The target was toxin YoeB from the Microgenomates group.

Target sequence: MYNVLFTKKSLKGLDKLASTDIKRILLTLKSFTYPFPLKYNIRKMVGTIGFYRLRVGNIRIPFELDHDRKEIWIRKIAYRGSIY

Starting nanobody, numbered sequentially along the chain: EVQLVESGGGVVQPGGSLRLSCAASGFPVRDYVMYWYRQAAGIERELIAYIFTKDYTMYVDSVKGRFTISRDNSENTMYLQMNSLRAEDTGLYYCARAEFFDMNPANAGDQVDHWGQGTLVTVSS

Modelled complex:
Amino acid sequence: MYNVLFTKKSLKGLDKLASTDIKRILLTLKSFTYPFPLKYNIRKMVGTIGFYRLRVGNIRIPFELDHDRKEIWIRKIAYRGSIY
Amino acid sequence: EVQLVESGGGVVQPGGSLRLSCAASGFPVRDYVMYWYRQAAGIERELIAYIFTKDYTMYVDSVKGRFTISRDNSENTMYLQMNSLRAEDTGLYYCARAEFFDMNPANAGDQVDHWGQGTLVTVSS
């Protein structure tokens, strides 16, 4: 089972969301693991190895998959096209 | 430099209350995962609660409903309000910080990079 981890950067990104969205993201990520459940909207990031993006409504969650450590690193959390 | 200083420990009878403080310096508490741990004599440190983003909190079952973690970002201080104290709550209470958060509760605290010195809580009749 893969562990889901947040960095300081992704924690700050999470804190900028509305409270209802924070709860939705945390609930979504609670059962998030590899192999990825089919219901999750995940795309491999172009030109990368091990980097993916999870989509939850209008929220985008770049993450990195580390197979050696069985870890999923949440790298950023932001609204789509977000500057805020 | 990062520092964490606990205070508010003491001797209290069963059923009593204490409020612990963790004064932080060198970093803003709102940007980090902050933890409370306790350690009884001869036992490994035990996670009891943590707080992150917009005061979302998690508690272990043994303290849920009795303890409340909170923080005051303007005072850069985290608190642990402990009510309905029991003899098994006796121990040295530590606050801790981590730069990253592991959602698996069995791994919580493995990423702790700074510990306080602890404040002693004694619950005895």

All structures and binding effects were computed rather than measured, and they may be mistaken.

## Variant 1: position 53

The variant with valine in place of Thr53, in the binder's CDR2, was predicted to bind more strongly than the starting design. The start could not be placed reliably on the target, whereas Val53 lay against target Leu11, Leu14, Asp15 and Ile22. Valine resembles threonine with a methyl for its hydroxyl, which probably suited this largely nonpolar helical surface. The variant became the template, the best design so far and the basis for the next mutation.

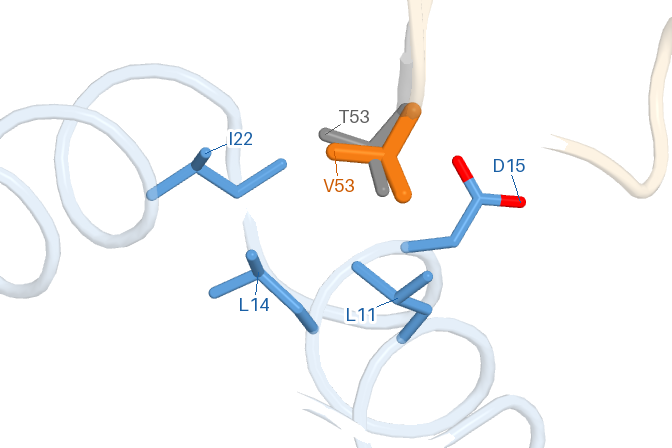
Valine (orange, new) in place of Thr53 (gray, old), with target Leu11, Leu14, Asp15 and Ile22 (blue). Dashes in these pictures mark polar contacts in a single prediction; the text goes by what most predictions agree on, which may be fewer bonds.

## Variant 2: position 102

Carrying asparagine in place of Asp102, in CDR3, the binder was expected to attach more firmly. Both side chains touched Asn3 and Leu5 on a target strand, but asparagine added a hydrogen bond to Asn3. Its neutral amide can donate hydrogen bonds and is easier to bury than a carboxylate, and either property may have helped. Asn102 entered the template.

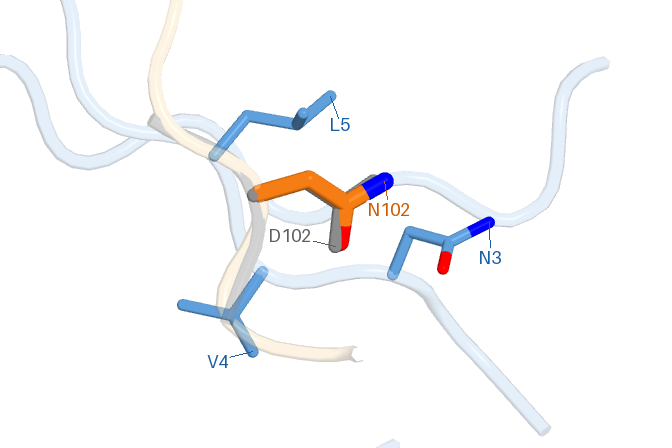
Asparagine in place of Asp102, with target Asn3, Val4 and Leu5.

## Variant 3: positions 56 and 107

Once alanine stood in place of Tyr56 (CDR2) and proline in place of Asn107 (CDR3), computed affinity was lower. Tyr56 had rested on target Lys23 and Leu26, and Asn107 had hydrogen-bonded to target Asn3. Neither replacement held a lasting contact. Binder Phe52 also parted from target Leu11, and binder Gln111 from target Leu5. The effects of the two mutations could not be separated, and neither was kept.

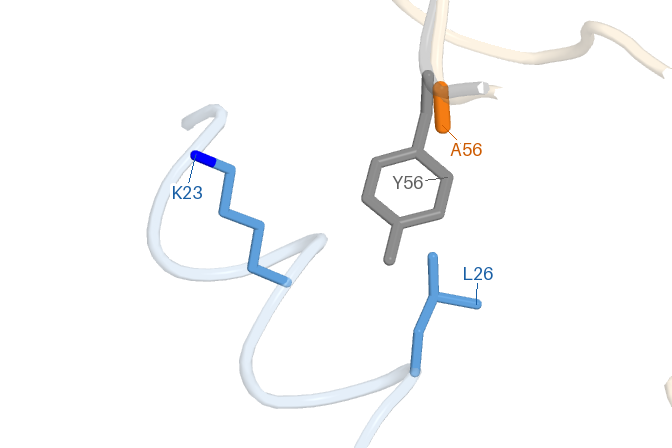
Alanine in place of Tyr56, with target Lys23 and Leu26.

## Variant 4: positions 52 and 107

The variant with isoleucine in place of Phe52 (CDR2) and arginine in place of Asn107 gained predicted affinity. Phe52 had contacted target Leu11 and Leu26, while Ile52 only grazed Leu26. Arg107 merely brushed target Asn3, giving up the earlier hydrogen bond, and binder Asn102 stopped packing there. Binder Asn104, however, formed a new hydrogen bond to Asn3, which may have offset these losses. Both mutations were carried forward, their separate contributions unknown.

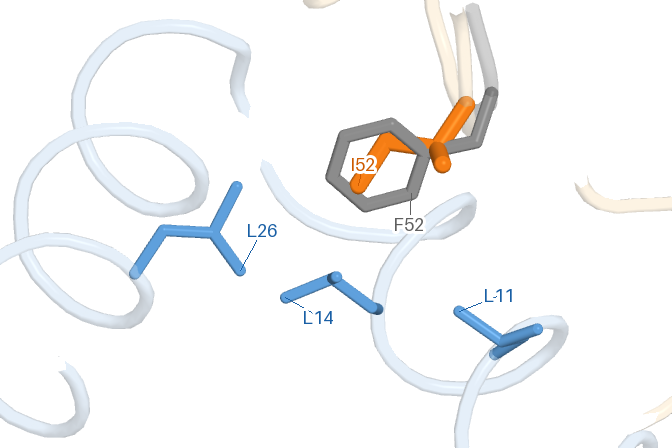
Isoleucine in place of Phe52, with target Leu11, Leu14 and Leu26.

## Variant 5: position 101

For proline in place of Phe101, in CDR3, the prediction was that binding fell sharply. Phe101 had packed against target Phe6 and Leu11 and formed a main-chain hydrogen bond with Phe6. The variant had no reliable binding arrangement. Proline lacks both an aromatic ring and a backbone NH, so it could have disrupted either interaction. The template kept Phe101.

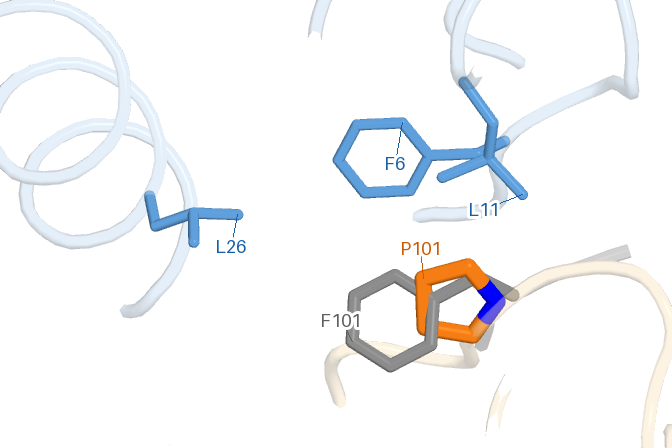
Proline in place of Phe101, with target Phe6, Leu11 and Leu26.

## Variant 6: positions 56 and 104

With tryptophan in place of Tyr56 and valine in place of Asn104 (CDR3), the nanobody ended up a much weaker binder in the model. Trp56 retained tyrosine's contacts with target Lys23 and Leu26. Val104, whose side chain cannot hydrogen-bond, lost hold of target Asn3, while binder Phe100 and Gln111 separated from target Thr7 and Leu5, respectively. The contacts pointed toward position 104, although the pair did not establish this. Both mutations were dropped.

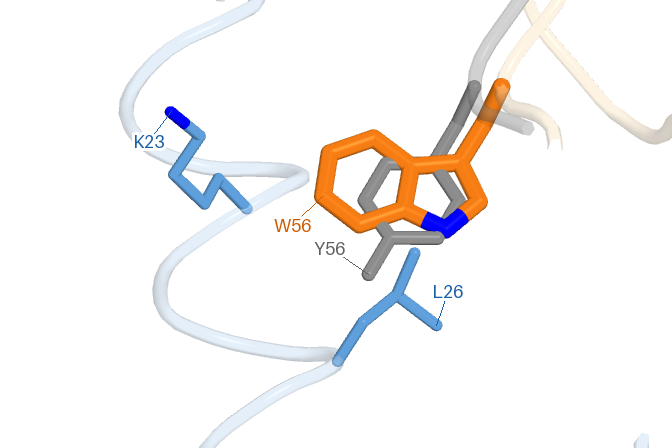
Tryptophan in place of Tyr56, with target Lys23 and Leu26.

## Variant 7: position 101

All told, the variant with valine in place of Phe101 was predicted to bind far more weakly. No dependable complex emerged. Valine retains the backbone NH that proline lacked, so that group alone was apparently insufficient. Its short, branched side chain probably could not replace the ring against target Phe6 and Leu11. The template was unchanged.

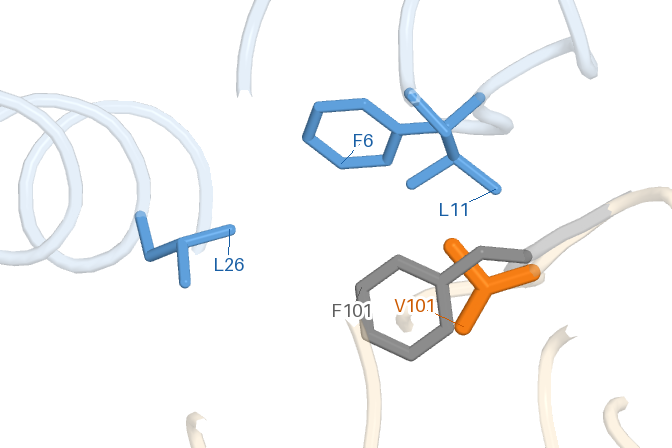
Valine in place of Phe101, with target Phe6, Leu11 and Leu26.

## Variant 8: position 111

Carrying phenylalanine in place of Gln111, in CDR3, the binder was modelled as attaching less firmly. The ring preserved glutamine's contact with target Leu5 and also reached target Trp73. This wider contact did not explain the decline, and Gln111 stayed.

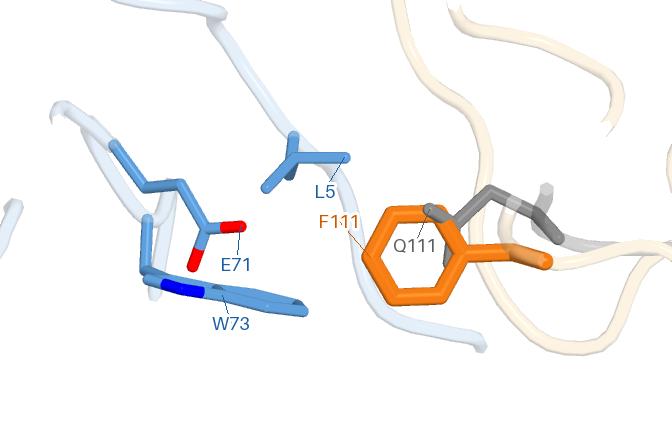
Phenylalanine in place of Gln111, with target Leu5, Glu71 and Trp73.

## Variant 9: positions 31 and 101

Once glutamate stood in place of Asp31 (CDR1) and tryptophan in place of Phe101, predicted affinity was about the same. The longer Glu31 formed a salt bridge with target Lys8, which aspartate had scarcely reached. Trp101 preserved the main-chain bond and ring contacts and added target Leu26, while binder Val53 lost target Ile22. A larger aromatic residue thus appeared tolerable at position 101, at least in this pairing. Neither mutation was adopted.

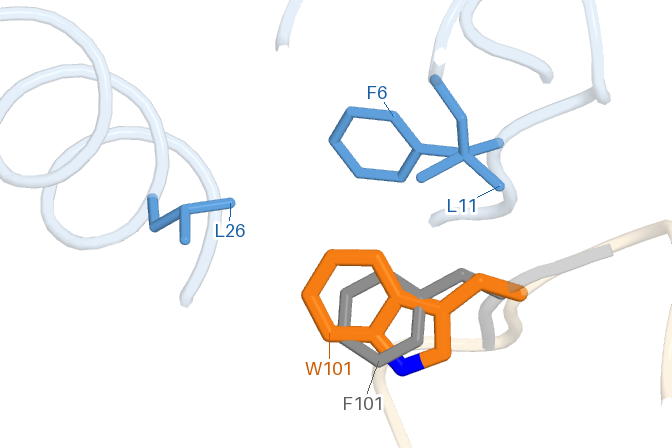
Tryptophan in place of Phe101, with target Phe6, Leu11 and Leu26.

## Variant 10: positions 100 and 102

The variant with glutamate in place of Phe100 and methionine in place of Asn102, both in CDR3, gained computed affinity. Glu100 stayed against target Trp73 but gave up phenylalanine's contact with target Thr7. Met102 lay across target Asn3 and Leu5, where asparagine had by then packed only against Leu5. The flexible methionine may have fitted the strand more closely, but neither mutation was tested alone. Both joined the template.

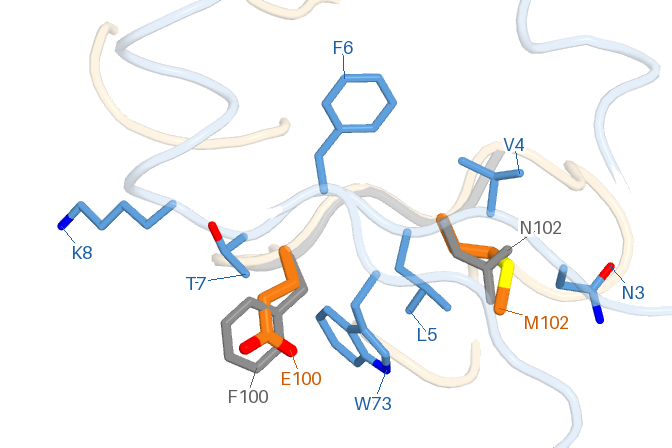
Glutamate in place of Phe100 and methionine in place of Asn102, with target Asn3 through Lys8 and Trp73.

## Variant 11: position 103

For tyrosine in place of Met103, in CDR3, predicted binding dropped steeply. Methionine had nestled among target Val4, Phe6, Leu26 and Leu29, between strand and helix. Tyrosine kept the main-chain bond to Val4 but no longer packed against Val4 or Phe6. It lay against target Leu26, Leu29 and Lys30 and hydrogen-bonded to the Leu26 backbone. The rigid, polar-tipped ring probably fitted this nonpolar pocket poorly despite the added bond. Met103 was retained.

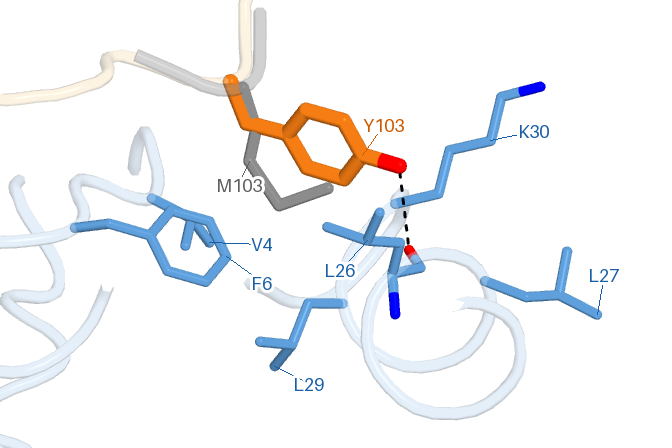
Tyrosine in place of Met103, with target Val4, Phe6, Leu26, Leu29 and Lys30.

## Variant 12: position 102

With tyrosine in place of Met102, the nanobody ended up a far weaker predicted binder. Both residues contacted target Asn3 and Leu5, so the contacts left the loss unexplained. A bulky ring may have been harder to accommodate along the strand than a flexible chain. The mutation was discarded.

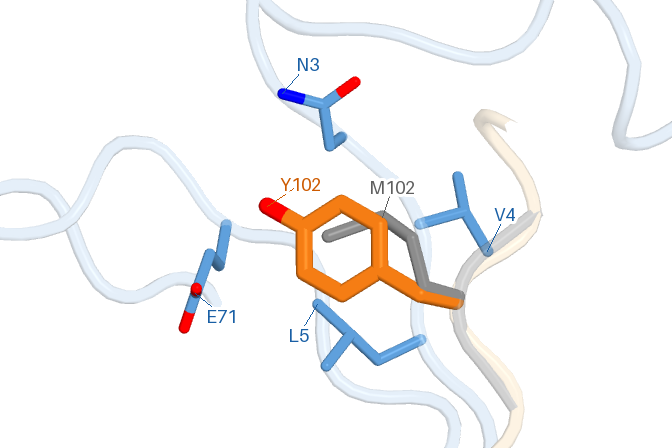
Tyrosine in place of Met102, with target Asn3, Val4, Leu5 and Glu71.

## Variant 13: positions 99 and 101

Overall, the variant with glutamine in place of Glu99 (CDR3) and serine in place of Phe101 was computed to bind much more weakly. It could not be positioned with confidence. In the template, Glu99 formed a salt bridge with target Lys8, and Phe101 met target Phe6 and Leu11. The result resembled the earlier removals of that ring, although a contribution from Gln99 could not be excluded. Neither mutation was kept.

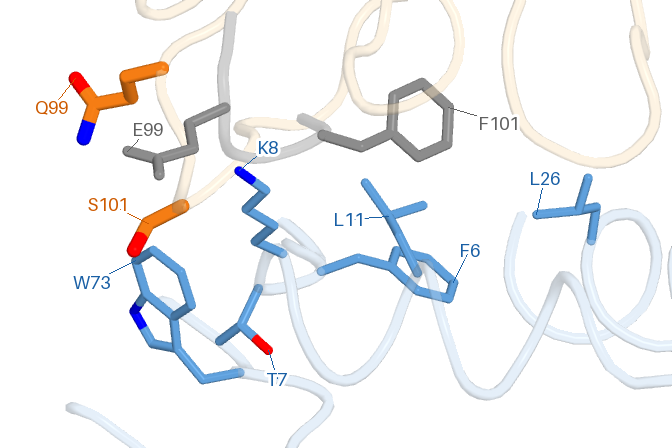
Glutamine in place of Glu99 and serine in place of Phe101, laid onto the template's pose, with target Phe6, Lys8, Leu11 and Leu26.

## Variant 14: positions 100 and 111

Carrying arginine in place of Glu100 and leucine in place of Gln111, the binder was expected to attach less firmly. Position 100 still met target Trp73, position 111 still met target Leu5, and binder Met103 additionally reached target Lys30. The contacts offered no explanation. Either the charge reversal or the loss of glutamine's polar amide could have mattered. The template stayed as it was.

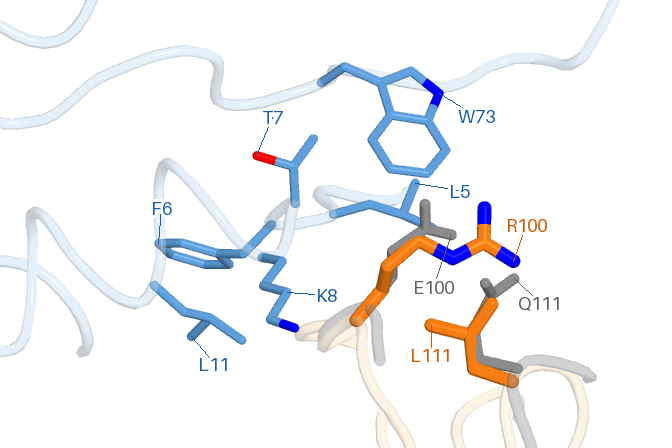
Arginine in place of Glu100 and leucine in place of Gln111, with target Leu5, Thr7, Lys8 and Trp73.

## Variant 15: position 56

Once phenylalanine stood in place of Tyr56, modelled affinity was essentially unchanged. The ring remained on target Lys23 and Leu26 and extended to Ser19 and Ile22 of the same helix. Binder Ile52 settled against target Leu26, while binder Val53 lost target Ile22. The tyrosine hydroxyl therefore seemed dispensable, but the template kept Tyr56.

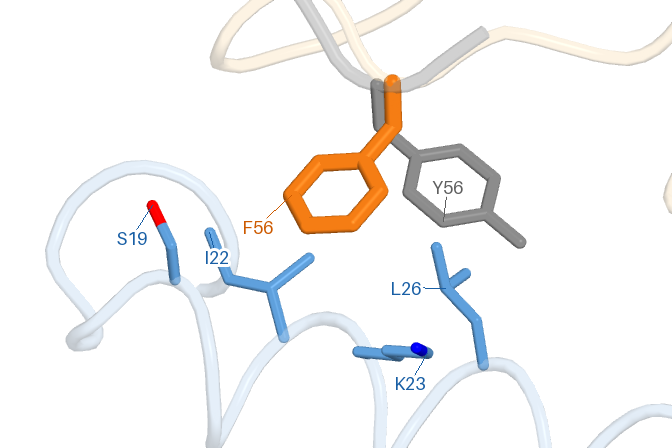
Phenylalanine in place of Tyr56, with target Ser19, Ile22, Lys23 and Leu26.

## Variant 16: position 99

The variant with alanine in place of Glu99 roughly kept the template's predicted affinity. The salt bridge to target Lys8 disappeared, and alanine only skimmed target Thr7, Lys8 and Leu11. Binder Ile52 again packed against target Leu26. The bridge may have contributed little net benefit, as is common when charged groups must shed water to pair. Ala99 was not adopted.

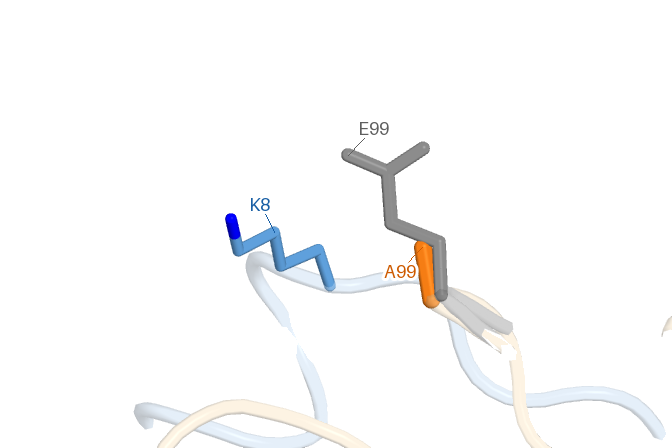
Alanine in place of Glu99, with target Lys8.

## Variant 17: position 102

For threonine in place of Met102, computed binding was down. Threonine exchanged methionine's packing against target Asn3 and Leu5 for hydrogen bonds to Asn3 and the backbone of target Val4. The adjacent binder residue, Met103, lost both its main-chain bond and its packing with Val4. The new bonds thus seemed to come at the expense of backbone pairing, and Met102 remained.

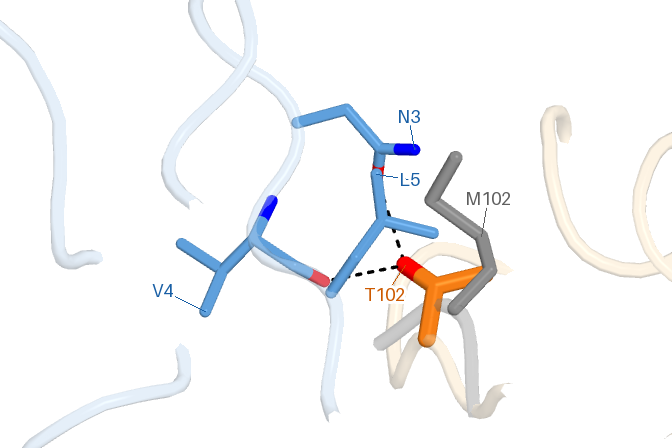
Threonine in place of Met102, with target Asn3, Val4 and Leu5.

## Variant 18: position 104

With glycine in place of Asn104, the nanobody was predicted to end up a much weaker binder. The hydrogen bond to target Asn3 vanished, as did binder Lys54's backbone bond to target Asp15 and binder Gln111's contact with target Leu5. This single mutation supported the suspicion from variant 6 that Asn104 helped anchor the loop, although glycine's flexibility may have added to the loss. Asn104 was retained.

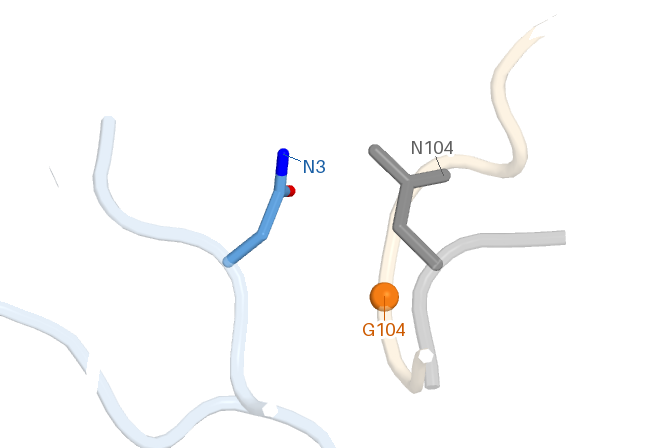
Glycine in place of Asn104, with target Asn3.

## Variant 19: position 52

All told, the variant with arginine in place of Ile52 was expected to bind far more weakly. Isoleucine had made only glancing contact with target Leu26, whereas arginine lay on target Leu11 and formed a salt bridge with target Asp15. Binder Val53, however, lost target Leu11, Leu14 and Asp15. The long, charged side chain apparently displaced its neighbour from a more valuable site, and it was not kept.

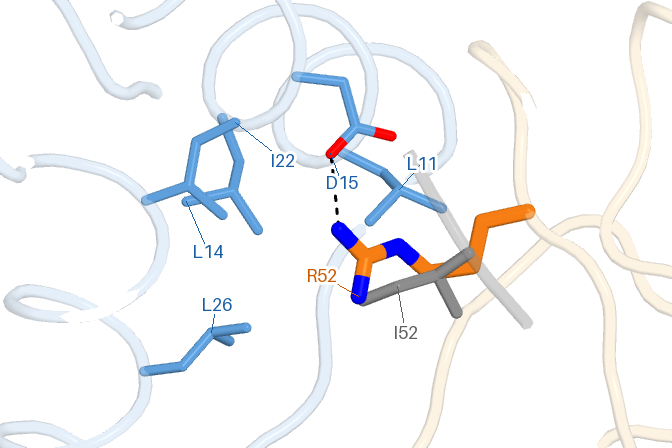
Arginine in place of Ile52, with target Leu11, Leu14, Asp15, Ile22 and Leu26.

## Final design and target preferences

The best design was variant 10, which was predicted to bind far more strongly than the start and had a confidently modelled interface. It differed from the start by Ile52, Val53, Glu100, Met102 and Arg107.

Final sequence: EVQLVESGGGVVQPGGSLRLSCAASGFPVRDYVMYWYRQAAGIERELIAYIIVKDYTMYVDSVKGRFTISRDNSENTMYLQMNSLRAEDTGLYYCARAEEFMMNPARAGDQVDHWGQGTLVTVSS

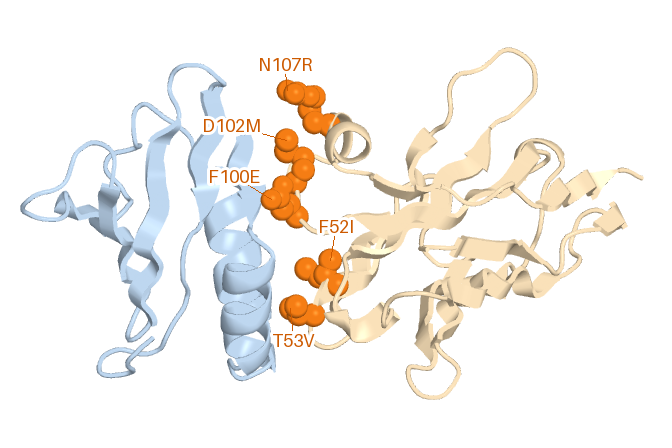
The final complex, with the target in pale blue, the binder in pale orange and side chains that differ from the start as orange spheres.

The predictions favored a CDR3 paired with the target strand through main-chain bonds from binder positions 101 and 103 to target Phe6 and Val4. The preferred side chains were an aromatic ring at 101, methionine in the nonpolar pocket at 103, and asparagine at 104 bonded to target Asn3. At binder position 102, methionine outperformed threonine and tyrosine, and asparagine outperformed aspartate.

In CDR2, the predictions favored a small nonpolar valine at 53 against the target helices, with tyrosine or phenylalanine at 56 beside target Lys23 and Leu26. Salt bridges to target Lys8 appeared optional. The binder changes to avoid were proline or small residues at 101, tyrosine at 102 or 103, loss of the amide at 104, phenylalanine at 111 and arginine at 52. Added hydrogen bonds or salt bridges did not rescue predicted binding when Val53 or Met103 lost its core packing.